An isoleucine stood on an exposed β-strand of the target, offering a partner both a hydrocarbon side chain to lean on and a backbone to pair with. The target was alanine racemase from Faecalibacterium, possibly a single domain of it, and the binder was a nanobody whose mutations were each judged against the best sequence so far, the working design. All structures here were modeled, and the effects on binding are estimates that no experiment has checked.

Target sequence: MGSVLQVIGIMPLKKNVPHPRTADWKLKTCPECGRECWYQTNNAKLVLRVNPDMKFVCSECALKAGRN

Starting nanobody, numbered sequentially rather than by an antibody scheme: DVQLVESGGGLVQPGGSLRLSCAASGRTSSIVLSGWFRQAPGKEREFVVAIFWNGITDDAVSLEGRFTISRDNAKNTVYLQINSLRPEDTAVYYCASATVIILDGLRTPSGYDYWGQGTLVTVSS

Co-folded model of the target and the binder:
């Protein structure tokens, strides 16, 4: 495999989940569209252990990227 | 679309072992996370173990390493090896897969897009 495999993580949009469910949720912006998202820091630690280059985007941007 | 079919369930005695299979078909190259859940009578569906696309696994600590997930990419099949079976392991076991990582859905059913119909494991008492 010569190219970087891009597996994306989906952050829920703040507009869809107005309040954090646990204290480890942090506000972040989607790097693709700038909308506010929740970043679950404990879950993200596991995902980044799997792939340190993991990219996190909002659900709407993930849908566009996954259309192929 | 991904279709999942579990097999390998049955009646086993305590202390025994069992290997469940989950055959995937369809857009299997899109799968990034495969997992096993179980549901005992009267209980909610419970996370057992998962395997990421690169082979790294995530297992429920409460199951004490008795449950091992593995994958055969040539067969598009994920396995669950269950060792040292106990009567409390009696449940319907479900395989599940996801084509994206949902950050607030790890270790929960909401993080998985595709599900098999389940296979029953009964451990005699």
């Amino acid at each position: 495999m010569g190219s970087v495999l891009q597996v994306i993580g989906i952050m829920p949009l703040k507009k869809n989940v107005p309040h954090p469910r646990t204290a480890d949720w942090k506000l972040k912006t989607c790097p693709e569209c700038g909308r506010e998202c929740w970043y679950q820091t404990n879950n993200a630690k596991l995902v980044l252990r799997v792939n340190p280059d993991m990219k996190f985007v909002c659900s709407e941007c993930a849908l566009k990227a996954g259309r192929n | 679309d991904v279709q999942l079919v579990e097999s390998g369930g049955g009646l086993v005695q305590p202390g025994g072992s069992l290997r469940l299979s989950c055959a995937a078909s369809g857009r299997t190259s899109s799968i990034v996370l495969s997992g096993w859940f179980r549901q005992a009578p009267g209980k909610e569906r419970e996370f057992v173990v998962a395997i990421f696309w690169n082979g790294i696994t995530d297992d429920a600590v409460s199951l004490e390493g008795r449950f091992t997930i593995s994958r055969d990419n040539a067969k598009n099949t994920v396995y669950l090896q269950i060792n040292s079976l106990r009567p409390e392991d009696t449940a319907v076991y479900y395989c599940a897969s996801a084509t994206v990582i949902i950050l607030d859905g790890l270790r929960t059913p909401s993080g998985y897009d595709y599900w098999g119909q389940g296979t029953l494991v009964t451990v005699s008492s």

That isoleucine was the target's I10. The nanobody's CDR3 ran alongside it, with I101 and L103 making backbone hydrogen bonds to the strand. L103 also lay among target residues Y39, Q40, N43, A44 and F56, while its neighbor D104 formed a salt bridge with the target's R21. CDR2 covered a target helix bearing L46 and V50, and CDR1 touched the target's V7.

The first variant, V32M, was predicted to bind worse than the starting design. This CDR1 residue rested on the target's V7 as either valine or methionine, so the longer, more flexible side chain found no new partner. Elsewhere, CDR2 gained contacts with the helix, while CDR3 lost the contact of I101 with target M54 and a hydrogen bond from D104 to target Q40. These mixed changes offered no clear cause, and valine stayed.

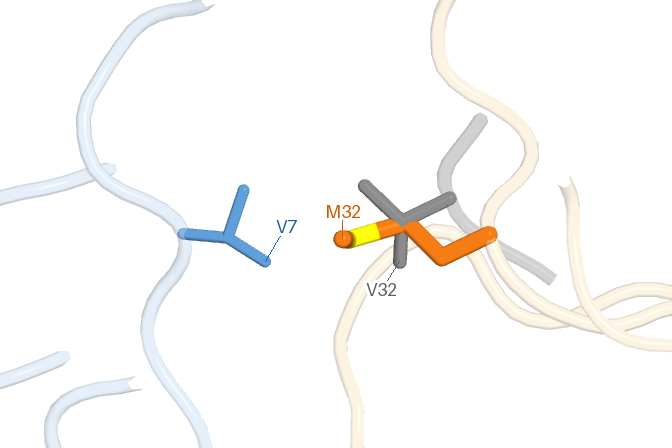
V32M beside the target's V7, with the old side chain in gray, the new one in orange and target residues in blue. These views use one predicted model apiece and draw its polar contacts as dashes; the text goes by what most predictions agree on, which may be fewer bonds.

L103H, in CDR3, was predicted to bind far worse, and the model could not place the nanobody reliably. The leucine had nestled between the target's strands and helix, against Y39, A44 and F56 among others, with its backbone bonded to I10 and N43. A rigid, polar imidazole was probably a poor substitute in a recess with so much nonpolar lining.

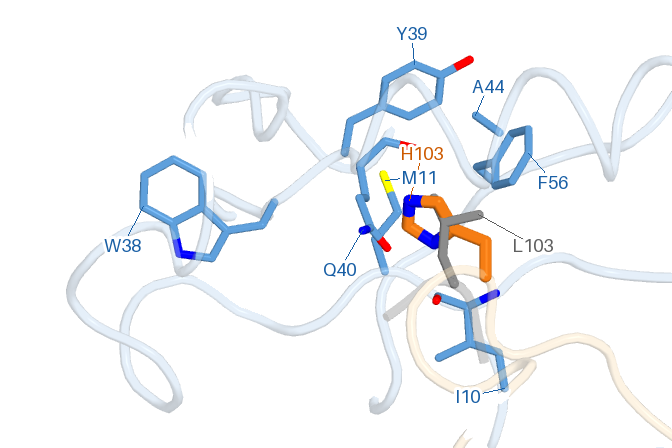
L103H among target residues I10, M11, W38, Y39, Q40, A44 and F56.

With V100R, predicted binding improved. Both residues lay against the target's I10, which arginine can do with the hydrocarbon stem of its side chain while leaving its charged tip in water. No new salt bridge appeared, however, and the shifts elsewhere were the same as those seen with V32M, so the contacts did not account for the gain. The R100 variant became the working design.

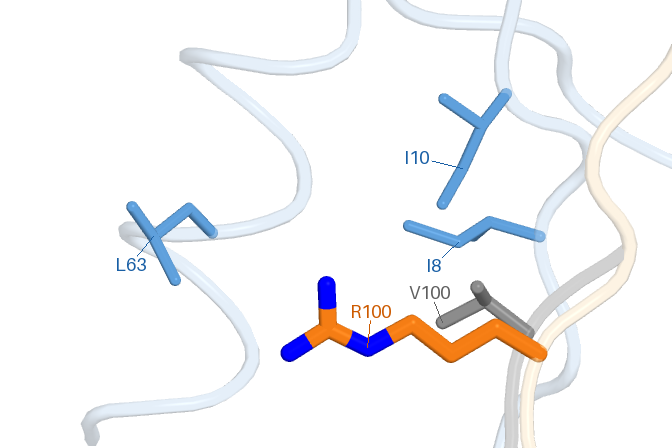
V100R with the target's I8, I10 and L63.

I102N was expected to bind worse than this new working design. The isoleucine, also in CDR3, had been pressed against target I10, whereas asparagine only grazed I10 and P12. The adjacent L103 lost its contact with target Q40 as well. A small polar amide presumably could not cover the target's isoleucine as a larger hydrocarbon had.

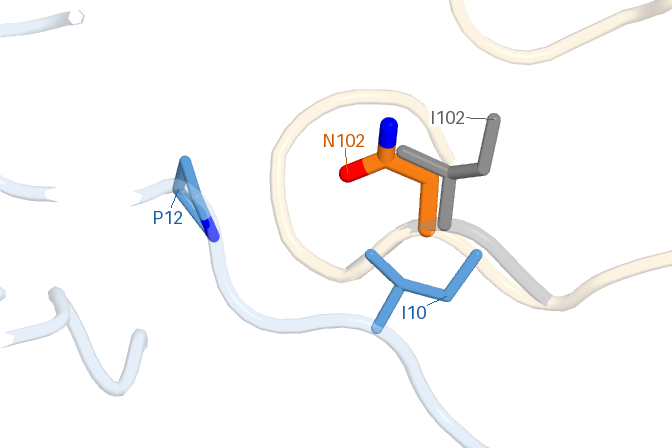
I102N near target residues I10 and P12.

At the same position, I102L was predicted to bind better and was carried forward. Leucine kept the contact with target I10 and gained no other partner. The two isomers have about the same volume, but leucine branches one carbon farther from the backbone. That shape may have fitted more comfortably, although the contacts alone did not distinguish them.

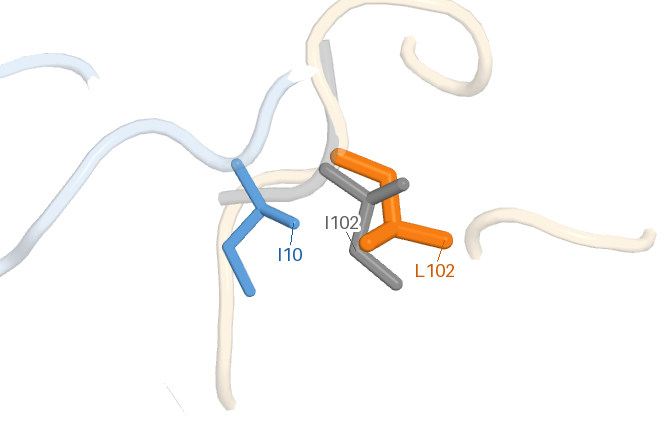
I102L against the target's I10.

The variant L106N was predicted to bind far worse, with no dependable binding arrangement. Farther along CDR3, L106 had covered N43 and V47 on the target helix. Asparagine branches at the same carbon as leucine but ends in an amide that is costly to remove from water. The result suggested that this stretch of helix needed a nonpolar cover.

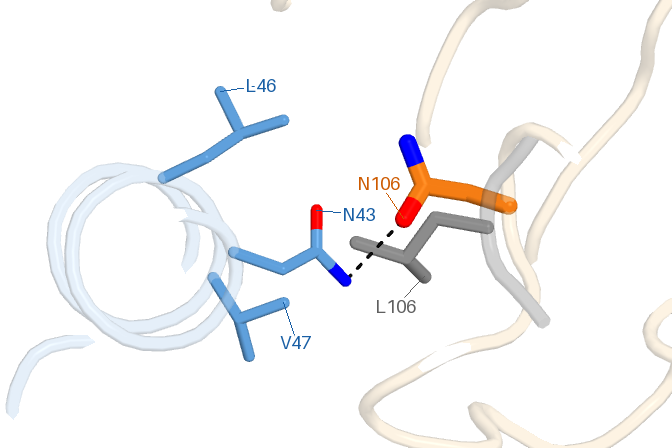
L106N beside the target's N43, L46 and V47.

For D104L, the prediction was worse binding. The aspartate had touched target P12 and W25 and paired its charge with R21. Leucine kept the first two contacts and reached target Q40, but gave up the salt bridge, while in CDR2 N54 and I56 lost side-on contacts with the helix. Leucine may have been too bulky or too nonpolar for this partly polar spot, though the variant could not separate that from the loss of charge. It was not adopted.

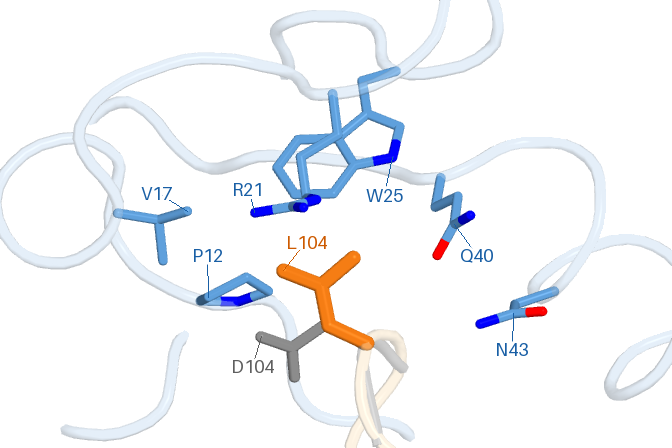
D104L with target residues P12, V17, R21, W25, Q40 and N43.

F52L, in CDR2, was predicted to bind far worse and yielded no trustworthy model of the complex. The phenylalanine had spanned L46, V47 and V50, which form a nonpolar face across adjacent turns of the target helix. Leucine is hydrophobic too, but it probably lacked the reach and flat surface needed to bridge them.

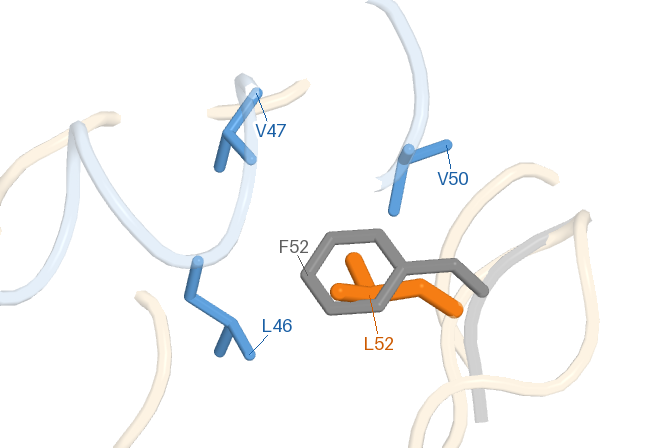
F52L over the target's L46, V47 and V50.

Predicted binding was also far worse for L103R, which the model could not settle on the target. In place of the leucine that fitted against target Y39, A44 and F56 stood a long side chain with a positive charge. Such a charge needs water or an acidic partner, and none of the residues that leucine had touched was acidic. Crowding and charge burial were both plausible causes.

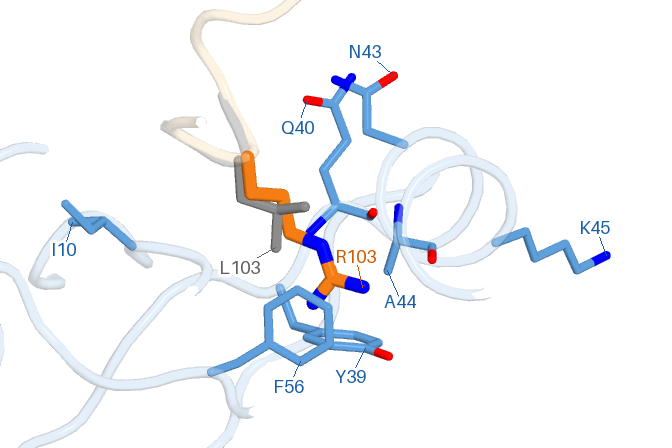
L103R laid onto the earlier design's pose, with target residues I10, Y39, Q40, N43, A44, K45 and F56.

D58E lengthened a CDR2 side chain by one methylene and was predicted to bind far worse. Aspartate and glutamate both touched the target's L46, and no contact changed elsewhere. The contacts left this large effect unexplained, but it showed that preserving a charge did not guarantee a harmless substitution.

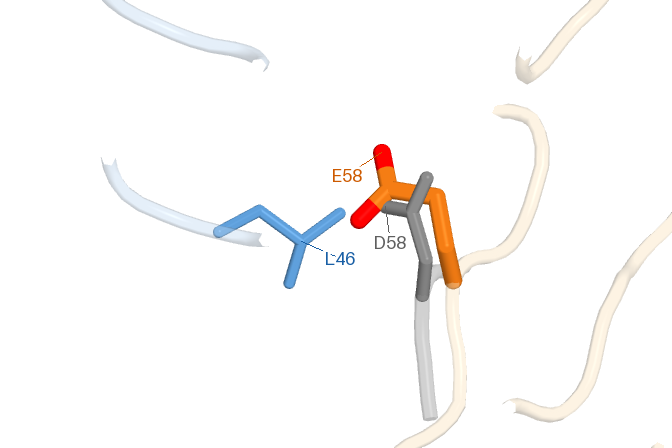
D58E next to the target's L46.

S30D left predicted binding about the same. Neither serine nor aspartate at this CDR1 position kept up a contact with the target, so the added charge probably remained in water. The working design retained its serine.

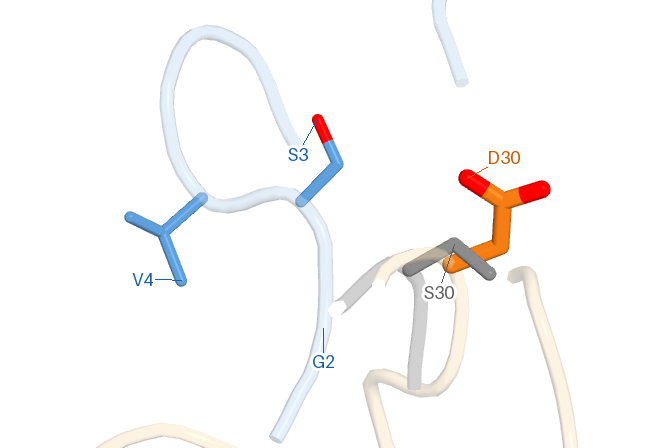
S30D with target residues G2, S3 and V4.

The variant L102G was computed to bind worse. Without a side chain, this CDR3 position only brushed target I10, and the neighboring I101 lost its contact with target G9. Glycine may also have loosened the loop where it followed the strand. Together with the asparagine variant, this pointed to a need for a sizable hydrocarbon at position 102.

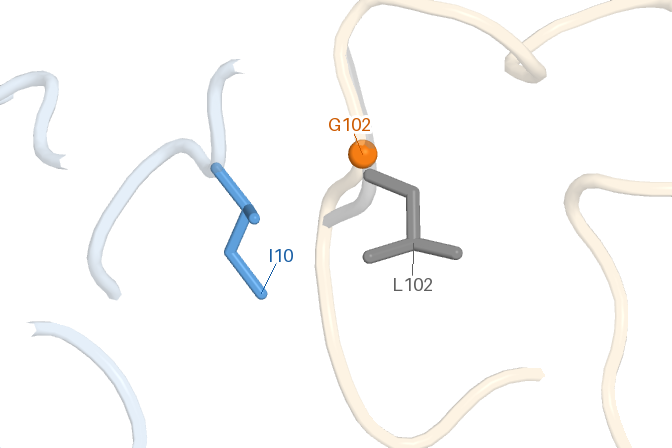
L102G beside the target's I10.

L103Y was predicted to bind far worse, and its placement on the target was uncertain. An aromatic residue might seem a natural companion for the target's Y39 and F56, which the leucine had touched. Yet tyrosine is longer and stiffer and carries a hydroxyl. A likely reading was that the recess could not hold it while the binder's backbone stayed bonded to target I10 and N43.

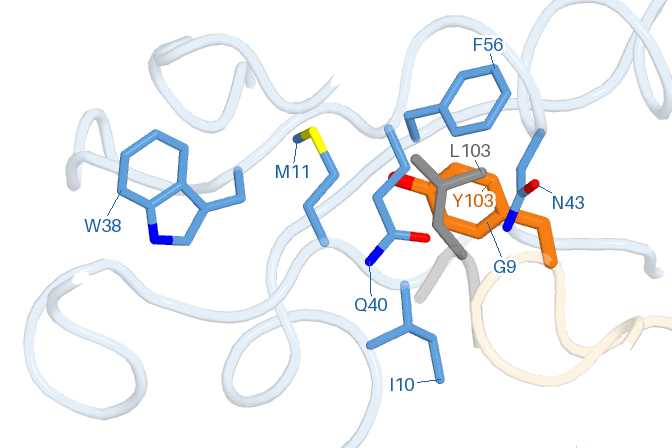
L103Y among the target's G9, I10, M11, W38, Q40, N43 and F56.

With I101R, the nanobody was predicted to bind far worse, and no convincing complex emerged. In the working design, I101 lay on target G9 and made a backbone hydrogen bond to I10. Because glycine has no side chain, a partner can approach it closely, and a compact hydrocarbon seemed better suited to that close approach than a long, charged arginine. The residue that had helped at position 100 thus did harm one position later.

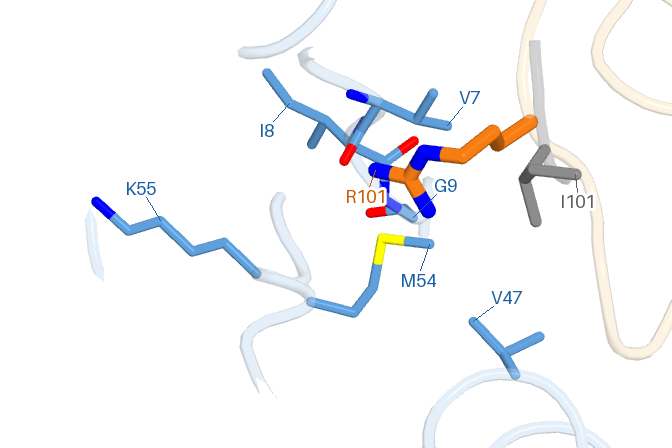
I101R laid onto the earlier design's pose, with target residues V7, I8, G9, V47, M54 and K55.

F52I was predicted to bind far worse, again without a reliable placement. Like leucine, isoleucine offered a smaller aliphatic group where the CDR2 ring had covered target L46, V47 and V50. That both isomers fared so poorly argued that hydrophobicity was not enough, and that the size or flatness of the ring mattered.

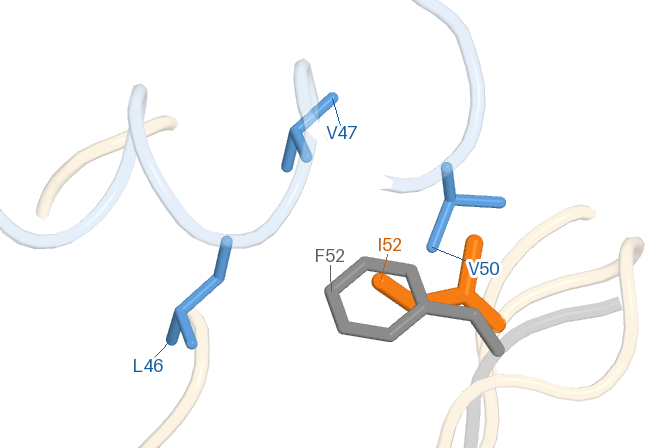
F52I over the target helix at L46, V47 and V50.

D104T was predicted to bind better and joined R100 and L102 in the working design. Threonine kept the contacts with target P12 and W25 but lost the salt bridge to R21, and in CDR2 N54 no longer leaned on target V50. The salt bridge was therefore dispensable, and its loss alone was unlikely to explain the leucine result. Threonine may have suited the spot by being small, with a methyl for the target's rings and a hydroxyl for polar surroundings, although no new contact confirmed this.

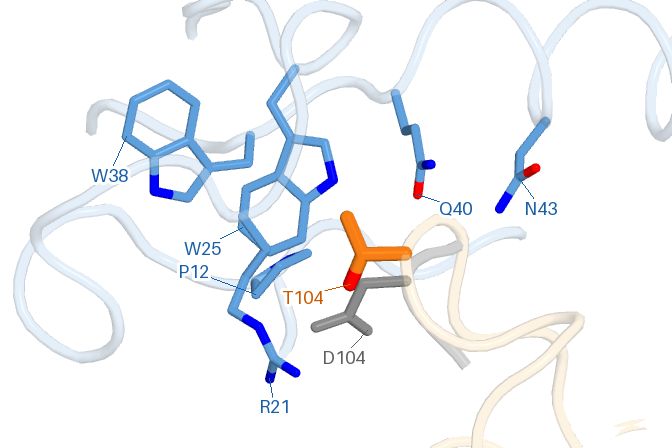
D104T with the target's P12, R21, W25, W38, Q40 and N43.

L103V was expected to bind worse, so leucine stayed. Unlike the histidine, arginine and tyrosine variants, it held a defined position, keeping the backbone bonds to target I10 and N43 and the contacts with Y39, A44 and F56. Valine even touched target M11, and the binder's I101, L102 and T104 picked up V47, P12 and W38 respectively, though I101 left G9. The added contacts did not make a better interface, perhaps because the shorter side chain filled the recess less completely.

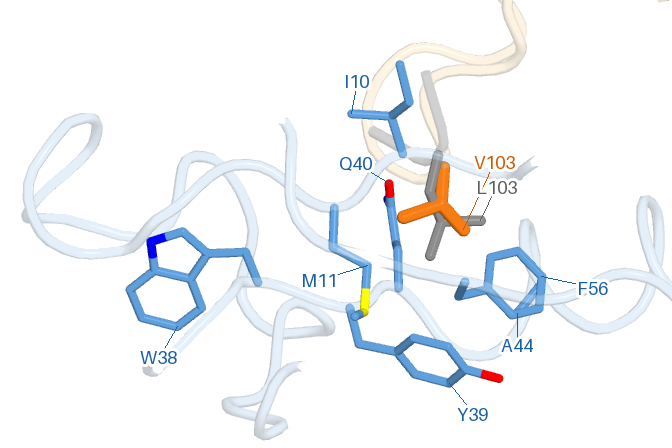
L103V among target residues I10, M11, W38, Y39, Q40, A44 and F56.

For I101A, predicted binding was far worse. Alanine preserved the backbone hydrogen bond to target I10 but no longer rested on G9. Strand pairing alone was evidently insufficient. Taken with the arginine variant, this suggested that position 101 needed substantial nonpolar bulk next to that bond.

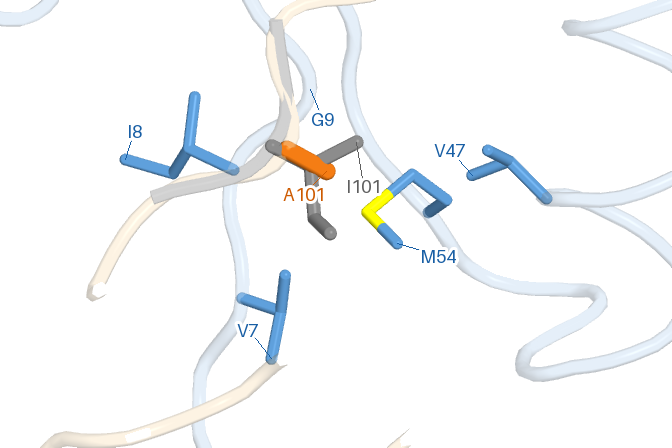
I101A with the target's V7, I8, G9, V47 and M54.

The best design overall was V100R/I102L/D104T, with all its mutations in CDR3. It was predicted to bind far better than the starting nanobody, and its interface was modeled with confidence.

Final sequence: DVQLVESGGGLVQPGGSLRLSCAASGRTSSIVLSGWFRQAPGKEREFVVAIFWNGITDDAVSLEGRFTISRDNAKNTVYLQINSLRPEDTAVYYCASATRILLTGLRTPSGYDYWGQGTLVTVSS

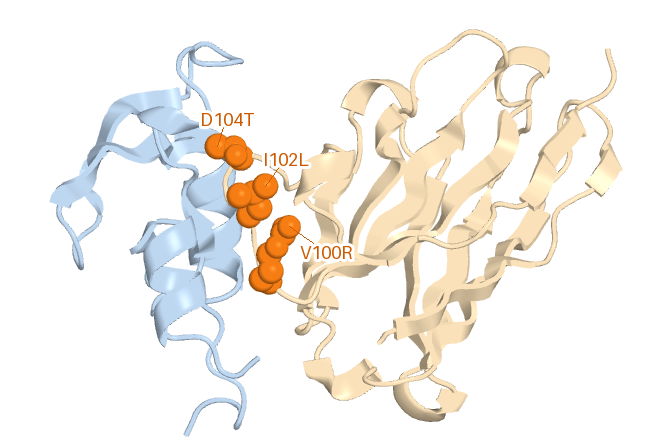
The final complex, with the target in pale blue, the nanobody in pale orange and the side chains that differ from the start as orange spheres.

The predictions favored a binder that paired its CDR3 backbone with the target strand at I10 and surrounded those hydrogen bonds with well-fitted hydrocarbon. Isoleucine was preferred at binder position 101 over target G9, leucine at 102 against I10, leucine at 103 in the recess by Y39, A44 and F56, and leucine at 106 over N43 and V47. On either side of the paired segment, they favored arginine at 100 and a small, uncharged threonine at 104, with no need for a salt bridge to target R21. On the helix, they favored the ring of F52 and the short D58, while the binder's W53, N54 and I56 made contacts around target V50 that no mutation tested directly.

The changes to avoid, by these predictions, were polar, charged or aromatic residues at 103, smaller side chains at 101 to 103, arginine at 101, asparagine at 102 or 106, and an aliphatic replacement for F52. Leucine at 104, glutamate at 58 and methionine at 32 were also disfavored. Across the site, the models favored the right size and shape at each position over simply adding hydrophobicity or contacts.